# Fitting a minibinder to a Deinococcales phosphodiesterase

The binder covers a mostly helical surface of glycerophosphoryl diester phosphodiesterase from Deinococcales, where leucines and prolines lie among arginines. All structures and outcomes here are computed predictions, not assay results.

Target: MLLLGHRGTPLTHTENTLPGFQAALEAGLGGVELDVQPTRDGRFVVMHDAHLPDGRLIQALTQQEIQRESPEVPTLEAVLEWLTPRLEVTVNVELKNDHGANDGRERRLVEVLNRFPVRERIVISCFHPLSLLRLRAADPSYRLGYLYAEGAGPALLHRIVPLMPLYSLNPHHSLVSYDMVRRAHARGLKVMPWTVNDPQVASRLARWGVDGLIGDRPEVLLEAARAAKTGVDV

Starting binder: GVIERAVRYARKHGVPEDQIDALVELHDELEADGEEGAEDLAALEDMLQQLLEDDEPEVFKRLVAVVAEYMKMKRQQ

A model of the two together, with the target as the first chain:
Amino acid sequence: MLLLGHRGTPLTHTENTLPGFQAALEAGLGGVELDVQPTRDGRFVVMHDAHLPDGRLIQALTQQEIQRESPEVPTLEAVLEWLTPRLEVTVNVELKNDHGANDGRERRLVEVLNRFPVRERIVISCFHPLSLLRLRAADPSYRLGYLYAEGAGPALLHRIVPLMPLYSLNPHHSLVSYDMVRRAHARGLKVMPWTVNDPQVASRLARWGVDGLIGDRPEVLLEAARAAKTGVDV
Amino acid sequence: GVIERAVRYARKHGVPEDQIDALVELHDELEADGEEGAEDLAALEDMLQQLLEDDEPEVFKRLVAVVAEYMKMKRQQ
Repeated sequence: MLLLGHRGTPLTHTENTLPGFQAALEAGLGGVELDVQPTRDGRFVVMHDAHLPDGRLIQALTQQEIQRESPEVPTLEAVLEWLTPRLEVTVNVELKNDHGANDGRERRLVEVLNRFPVRERIVISCFHPLSLLRLRAADPSYRLGYLYAEGAGPALLHRIVPLMPLYSLNPHHSLVSYDMVRRAHARGLKVMPWTVNDPQVASRLARWGVDGLIGDRPEVLLEAARAAKTGVDV
Repeated sequence: GVIERAVRYARKHGVPEDQIDALVELHDELEADGEEGAEDLAALEDMLQQLLEDDEPEVFKRLVAVVAEYMKMKRQQ
């Protein structure tokens, strides 16, 4: 079972930063999930929101301007350098594109990722189906995950998008059932729920045979995975 | 509307007619569902509209192939 720290370890370290990523690994997790935002110059920074804490829109700034003025915000390249020597670490990269904008961000993300020897350790996840289609067209070798939640799009999409050539379904944990996991596995799809912070939910999902868990609390994820291997409820 | 433009674009780029038929069938079913299908119809039409504007045939063809697979599976249930 793959256990990923959501934005690293946001309950003990600043989210989406290298110290938090390192802390997730030291806790015993198999990797991290992080968010990338496109900059004006076709590069990326690691940040959940489209704007910096001071209110400036990330896509209106170059990567260099952000590094100079907000050095606490990592570049994607800095994270990929950190990842390069860590051969057993998986990183789930969430590409933000809430409105499905066709501004080249999918192609640019693949171009940045291709500069590093990390392909087999990356999963690219998106909420927007057009981004998944564009990513697949840009480089068919990357593993893709479909992010979705209740109310985050029409019901049709939840039925159609899983038929795309995907690696995983990344549902909000409340949408997961035993039957859903069985149907996903019958199609060769992994199931990677988020954001799993409740120990009882983590235990149930792990026993249903999900392929991984994404959460803020490393101890909760580790205990659920351990108990599922021994057949003991957590 | 957008479905007629999508059909012409699909033929121009060599999409098989059975896949085009499946796309039209899905669109027709969503229209017939009225309010219950309205969100789904809007989502389908928005994706088609954006793909037509992008003029990226490979991405468009992938969506139509997924719709065709969906309609095939739906008919077997």

The binder has 77 residues, so every higher number below belongs to the target. Each trial is compared with the parent sequence, the best design up to that point.

## Alanine 43 to serine

Q: Does this swap weaken or strengthen the binder's grip?

A: Neither, the predicted grip is essentially unchanged. Both small side chains rest against target Pro154, and the hydroxyl finds no new partner. Alanine stays.

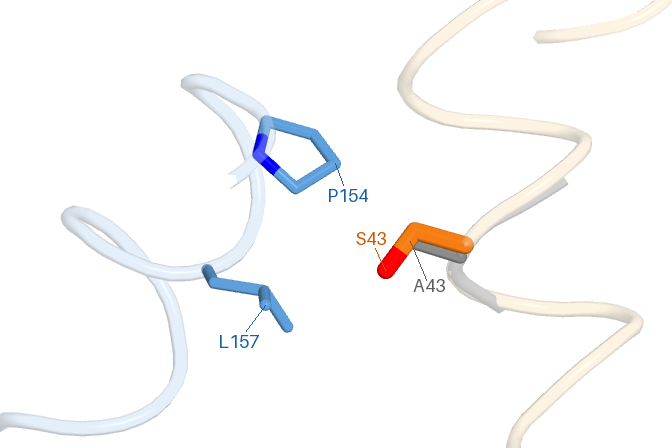
Alanine 43 to serine near Pro154 and Leu157, with the old side chain gray, the new orange and target residues blue. These views use one predicted model apiece and draw its polar contacts as dashes; the discussion ignores those that don't recur across predictions.

## Tyrosine 70 to methionine

Q: Stronger binder, weaker binder or no change?

A: Weaker binder, as modelled. Methionine still meets target Leu156, Arg159, Ile160 and Leu163, but the hydrogen bond to Arg159 goes, and binder Lys74 now sits near that like charge. Either could explain the drop.

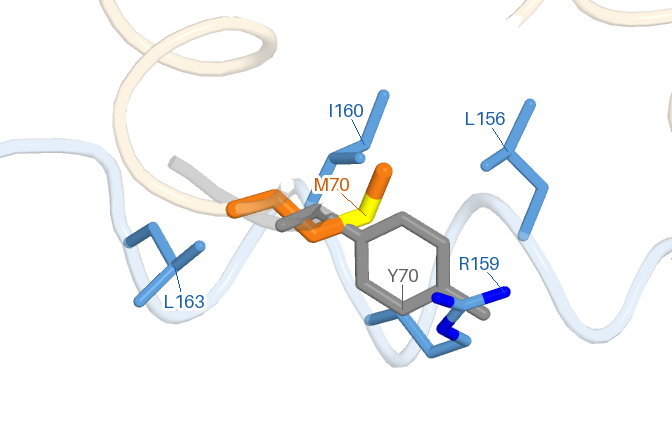
Tyrosine 70 to methionine beside target Leu156, Arg159, Ile160 and Leu163.

## Tyrosine 70 to tryptophan

Q: Briefly, what does tryptophan here do to binding?

A: Impairs it, in the prediction. The larger ring keeps the same neighbors but also forfeits the Arg159 hydrogen bond, and binder Glu69 leaves target Leu163. Bulk apparently cannot replace tyrosine's hydroxyl.

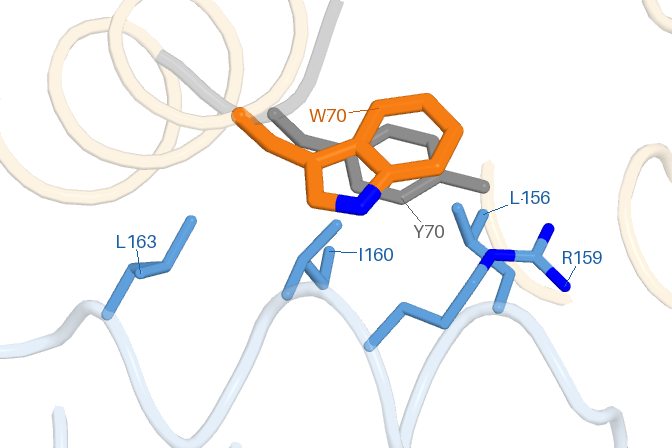
Tyrosine 70 to tryptophan beside target Leu156, Arg159, Ile160 and Leu163.

## Methionine 73 to glutamate

Q: How does this swap alter the interaction?

A: The computed interaction is enhanced. Glutamate keeps methionine's contact with target Leu163 and adds a salt bridge to Arg187, the likely source of the gain. Glu73 joins the parent sequence.

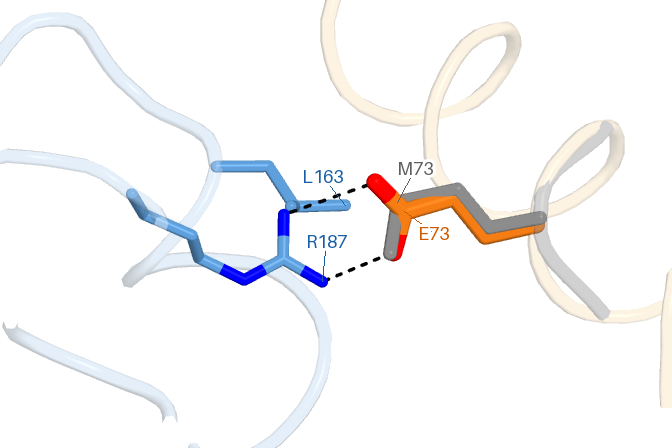
Methionine 73 to glutamate with target Leu163 and Arg187.

## Valine 59 to alanine

Q: Should this swap be avoided?

A: In this parent sequence, yes: predicted binding drops. Valine reaches target Leu133 and Arg134, alanine only Leu133, and binder Gln50 loses its hydrogen bond to the Gly100 backbone. A new salt bridge from binder Glu56 to Arg134 seems insufficient compensation.

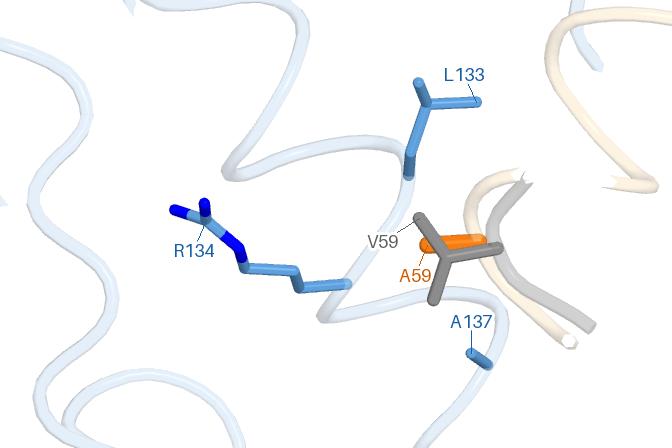
Valine 59 to alanine near target Leu133, Arg134 and Ala137.

## Leucine 26 to valine, glutamine 50 to asparagine, valine 59 to threonine, leucine 63 to isoleucine

Q: Do these swaps weaken or strengthen the grip?

A: They greatly weaken the predicted grip, and the binder cannot be placed reliably. The original residues touch target Leu156, Gly100, Leu130, Leu133 and Arg134, so several footholds may be disturbed at once, but no single swap can be blamed.

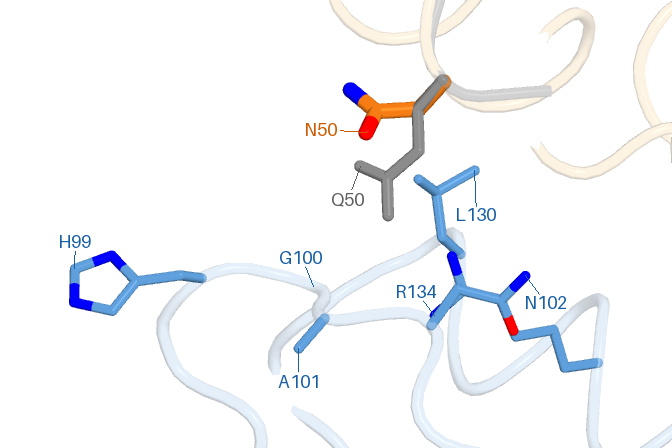
Glutamine 50 to asparagine, superimposed on the parent's pose, near target Gly100, Asn102, Leu130 and Arg134.

## Leucine 52 to isoleucine, glutamate 58 to alanine, arginine 62 to isoleucine

Q: Is the result a stronger binder, a weaker one or no change?

A: A stronger binder, by prediction. Arg62 only grazes target Leu133, Arg136 and Ala137, whereas Ile62 settles against them, and a nonpolar group plausibly suits that spot better than another positive charge. Ala58 brushes Ala137, and residue 52 has no lasting contact either way.

Elsewhere, binder Glu39 gains contact with Pro154, and the Arg134 salt bridge passes from binder Asp54 to Glu56. The credit cannot be divided, and all three swaps carry forward.

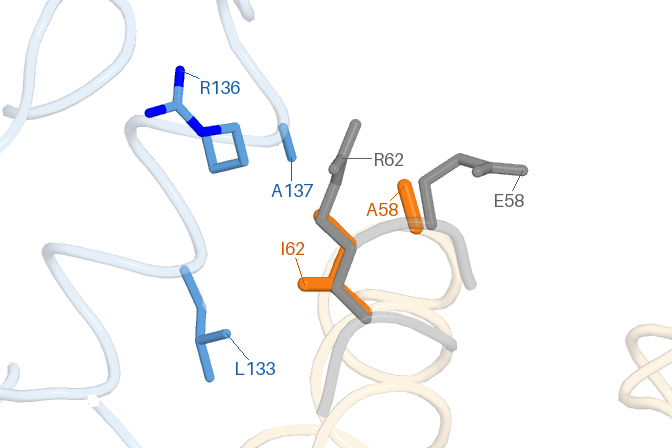
Arginine 62 to isoleucine and glutamate 58 to alanine by target Leu133, Arg136 and Ala137.

## Glutamine 50 to histidine, alanine 58 to glutamate, valine 67 to isoleucine, glutamate 69 to lysine

Q: In short, what happens to binding?

A: No appreciable effect is predicted. His50 keeps target Leu130 but drops the Gly100 hydrogen bond, while Lys69 leans more fully on Leu163. Residues 58 and 67 remain peripheral. None of these swaps is kept.

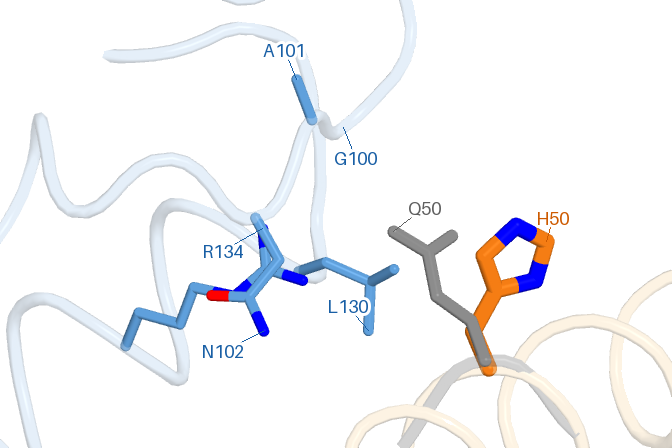
Glutamine 50 to histidine near target Gly100, Asn102, Leu130 and Arg134.

## Aspartate 40 to arginine, glutamate 56 to aspartate, glutamate 69 to glutamine, tyrosine 70 to phenylalanine

Q: How do these swaps alter the interaction?

A: The modelled interaction is sharply diminished. Arg40 loses aspartate's hydrogen bonds to the target backbone at Ala155 and Leu156, and its salt bridge to Arg159. Phe70 has no hydroxyl for Arg159, and the shorter Asp56 releases Asn102 and Arg134, though binder Asp54 picks up the latter. Residue 69 still skims Leu163. The polar losses probably add up.

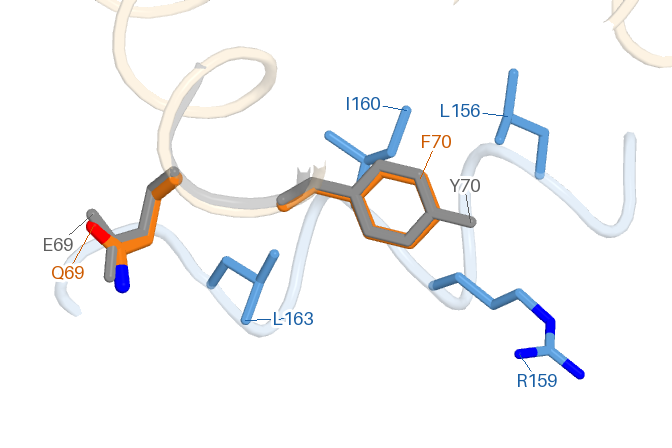
Tyrosine 70 to phenylalanine and glutamate 69 to glutamine by target Leu156, Arg159, Ile160 and Leu163.

## Leucine 26 to methionine, glutamine 50 to asparagine, alanine 58 to asparagine, tyrosine 70 to proline

Q: Should this combination be avoided?

A: Yes, predicted binding falls steeply. The binder shifts, with Met26 losing target Leu156, Asn50 the Gly100 bond and Asn58 its slight touch on Ala137. Pro70 retains only Leu163, and new contacts elsewhere with Arg159 and Ile160 do not compensate. Proline may distort the binder's fourth helix, though its effect is not isolated.

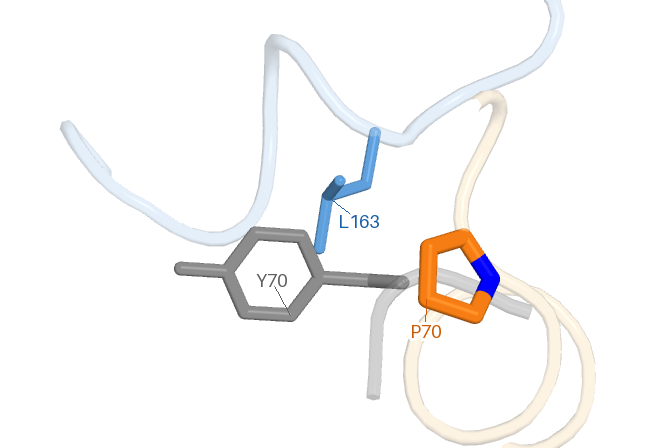
Tyrosine 70 to proline near target Leu163, with the old binder overlaid on the new pose.

## Valine 59 to alanine

Q: In the current parent sequence, does this swap weaken or strengthen the grip?

A: It strengthens the predicted grip, and Ala59 is kept. As before, residue 59 holds target Leu133 but leaves Arg134, and binder Gln50 loses its Gly100 bond, so these contacts do not explain the reversal. Perhaps Ile62, now also against Leu133, makes valine's bulk unnecessary.

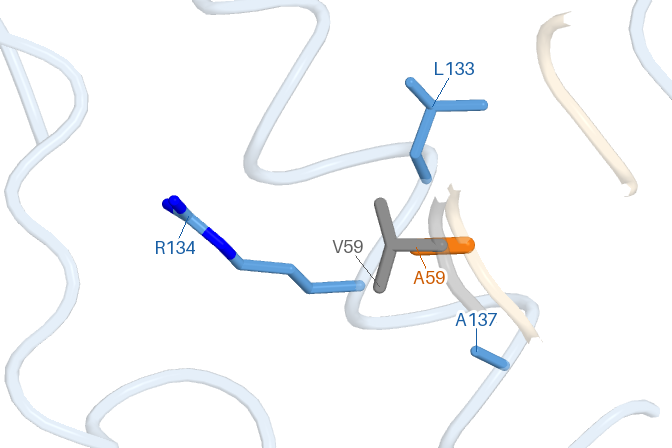
Valine 59 to alanine near target Leu133, Arg134 and Ala137.

## Alanine 43 to phenylalanine

Q: Where does this swap belong: stronger, weaker or no change?

A: Essentially no change, as computed. The ring reaches beyond target Pro154 to Leu156 and Leu157, while binder Glu73 slips off Leu163. Broader contact brings no clear gain here, and the parent sequence stands.

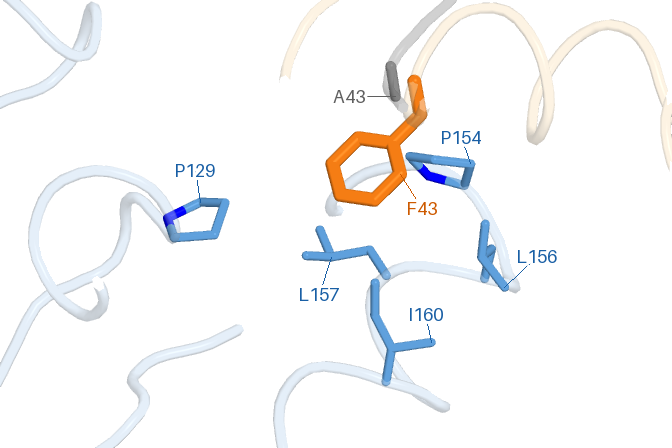
Alanine 43 to phenylalanine among target Pro129, Pro154, Leu156 and Leu157.

## Alanine 43 to phenylalanine, glutamine 50 to glutamate, aspartate 54 to asparagine, valine 66 to isoleucine

Q: Briefly, what do these swaps do to binding?

A: They improve it in the prediction, and all four carry forward. Phe43 spreads from target Pro154 to Pro129, Leu156 and Leu157. Glu50 turns a hydrogen bond with Arg134 into a salt bridge, Asn54 preserves the bond to Asn102, and Ile66 brings more bulk to Ile160, Leu163 and Met164.

Binder Glu56 loses its Asn102 bond, and Tyr70 and Glu73 leave Leu163. Since Phe43 alone is neutral, the gain presumably needs at least one of its companions.

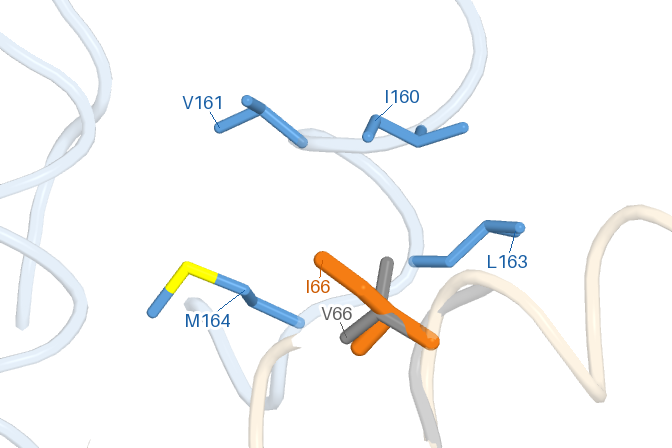
Valine 66 to isoleucine beside target Ile160, Val161, Leu163 and Met164.

## Phenylalanine 43 to leucine, methionine 47 to glutamine, glutamate 69 to aspartate

Q: How does this set alter the interaction?

A: The predicted interaction is greatly diminished. Leu43 gives up target Pro129 and Leu156, Gln47 also loses Pro129, and Asp69 scarcely reaches Leu163. Smaller or more polar side chains probably cover this oily surface poorly.

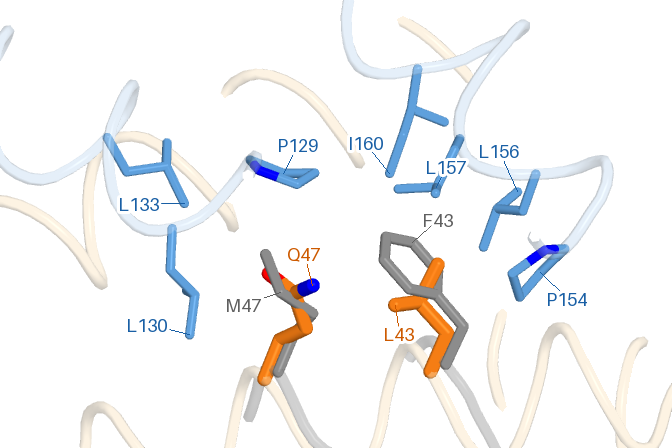
Phenylalanine 43 to leucine and methionine 47 to glutamine among target Pro129, Leu130, Pro154 and Leu157.

## Phenylalanine 43 to tryptophan, asparagine 54 to serine, glutamate 69 to tyrosine

Q: Should these swaps be avoided?

A: Not necessarily; together they are predicted to be neutral. Trp43 extends to target Val161, Tyr69 keeps Leu163 and binder Tyr70 regains it, but Ser54 loses the Asn102 hydrogen bond. Gains and losses may cancel, and the parent sequence stays.

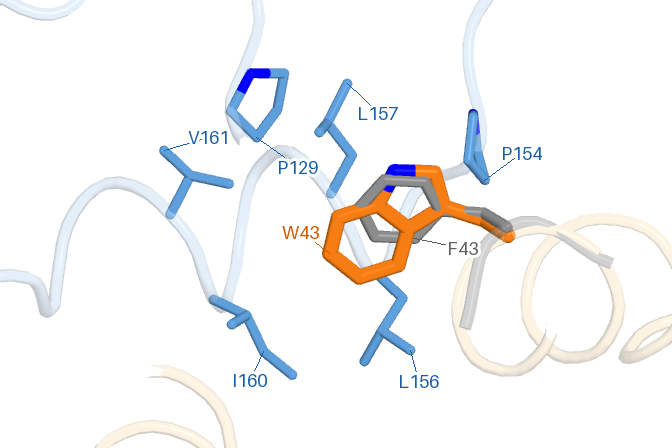
Phenylalanine 43 to tryptophan among target Pro129, Pro154, Leu156, Leu157 and Val161.

## Isoleucine 62 to aspartate

Q: Does aspartate here loosen or tighten the grip?

A: It loosens the modelled grip. Asp62 forms a salt bridge with target Arg136 but surrenders isoleucine's packing against Leu133, Arg136 and Ala137. Nonpolar coverage appears to be worth more here than a charge pair.

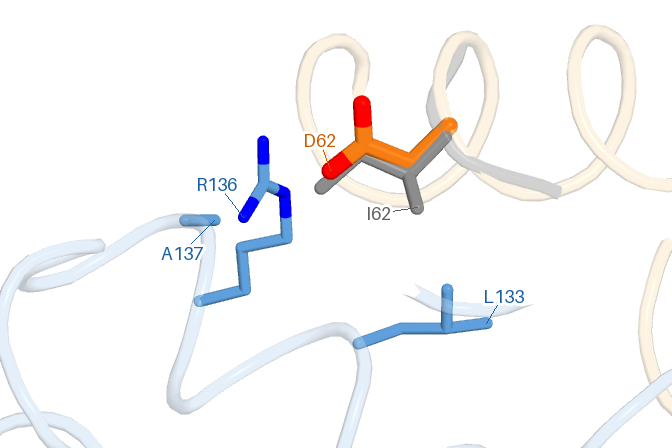
Isoleucine 62 to aspartate by target Leu133, Arg136 and Ala137.

## Aspartate 40 to arginine

Q: On its own, does this swap give a stronger binder, a weaker one or no change?

A: A far weaker binder, as predicted. The hydrogen bonds to the target backbone at Ala155 and Leu156 vanish, and a positive charge lands near Arg159. Binder Leu26 also loses Leu156, and Met47 loses Pro129. Aspartate likely caps the exposed amides at the start of this target helix, which arginine cannot do.

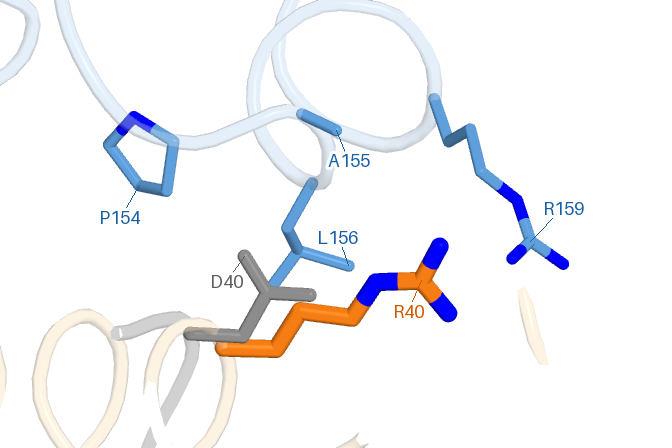
Aspartate 40 to arginine near target Pro154, Ala155, Leu156 and Arg159.

## The resulting design

The best design arises when Phe43, Glu50, Asn54 and Ile66 join the earlier Ile52, Ala58, Ala59, Ile62 and Glu73. It is predicted to bind far better than the start, with a confidently modelled interface.

Final binder: GVIERAVRYARKHGVPEDQIDALVELHDELEADGEEGAEDLAFLEDMLQELIENDEPAAFKILVAIVAEYMKEKRQQ

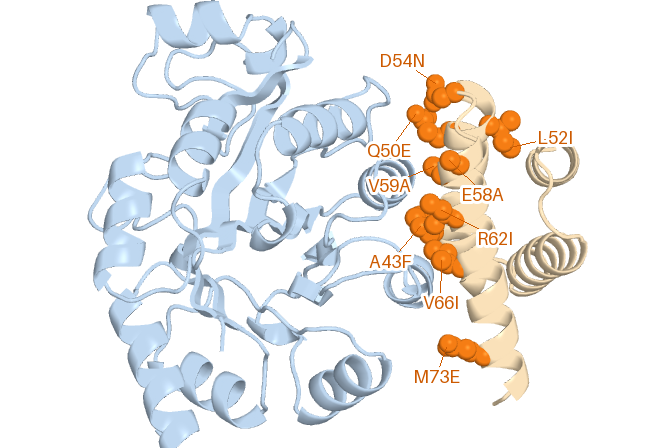
The final complex, with the target pale blue, the binder pale orange and side chains changed from the start as orange spheres.

## What this target wants

The predictions favor a nonpolar core on the binder's third and fourth helices. An aromatic residue at 43, Met47 and Leu51 cover the target around Pro129, Leu130 and Pro154. Ile62 and Leu63 meet Leu133, and Ile66 meets Ile160, Leu163 and Met164. Alanine at 59 is favored only in the later background containing Ile62.

Around that core, they favor Asp40 against the backbone of Ala155 and Leu156, tyrosine at 70 beside Arg159, and glutamates facing target arginines: 73 at Arg187, and 50 and 56 at Arg134. Position 69 appears more tolerant.

They disfavor arginine at 40, aspartate at 62, and methionine or tryptophan at 70. On the less direct evidence of combined swaps, they also argue against proline in the fourth helix and against smaller or more polar side chains replacing Phe43 and Met47.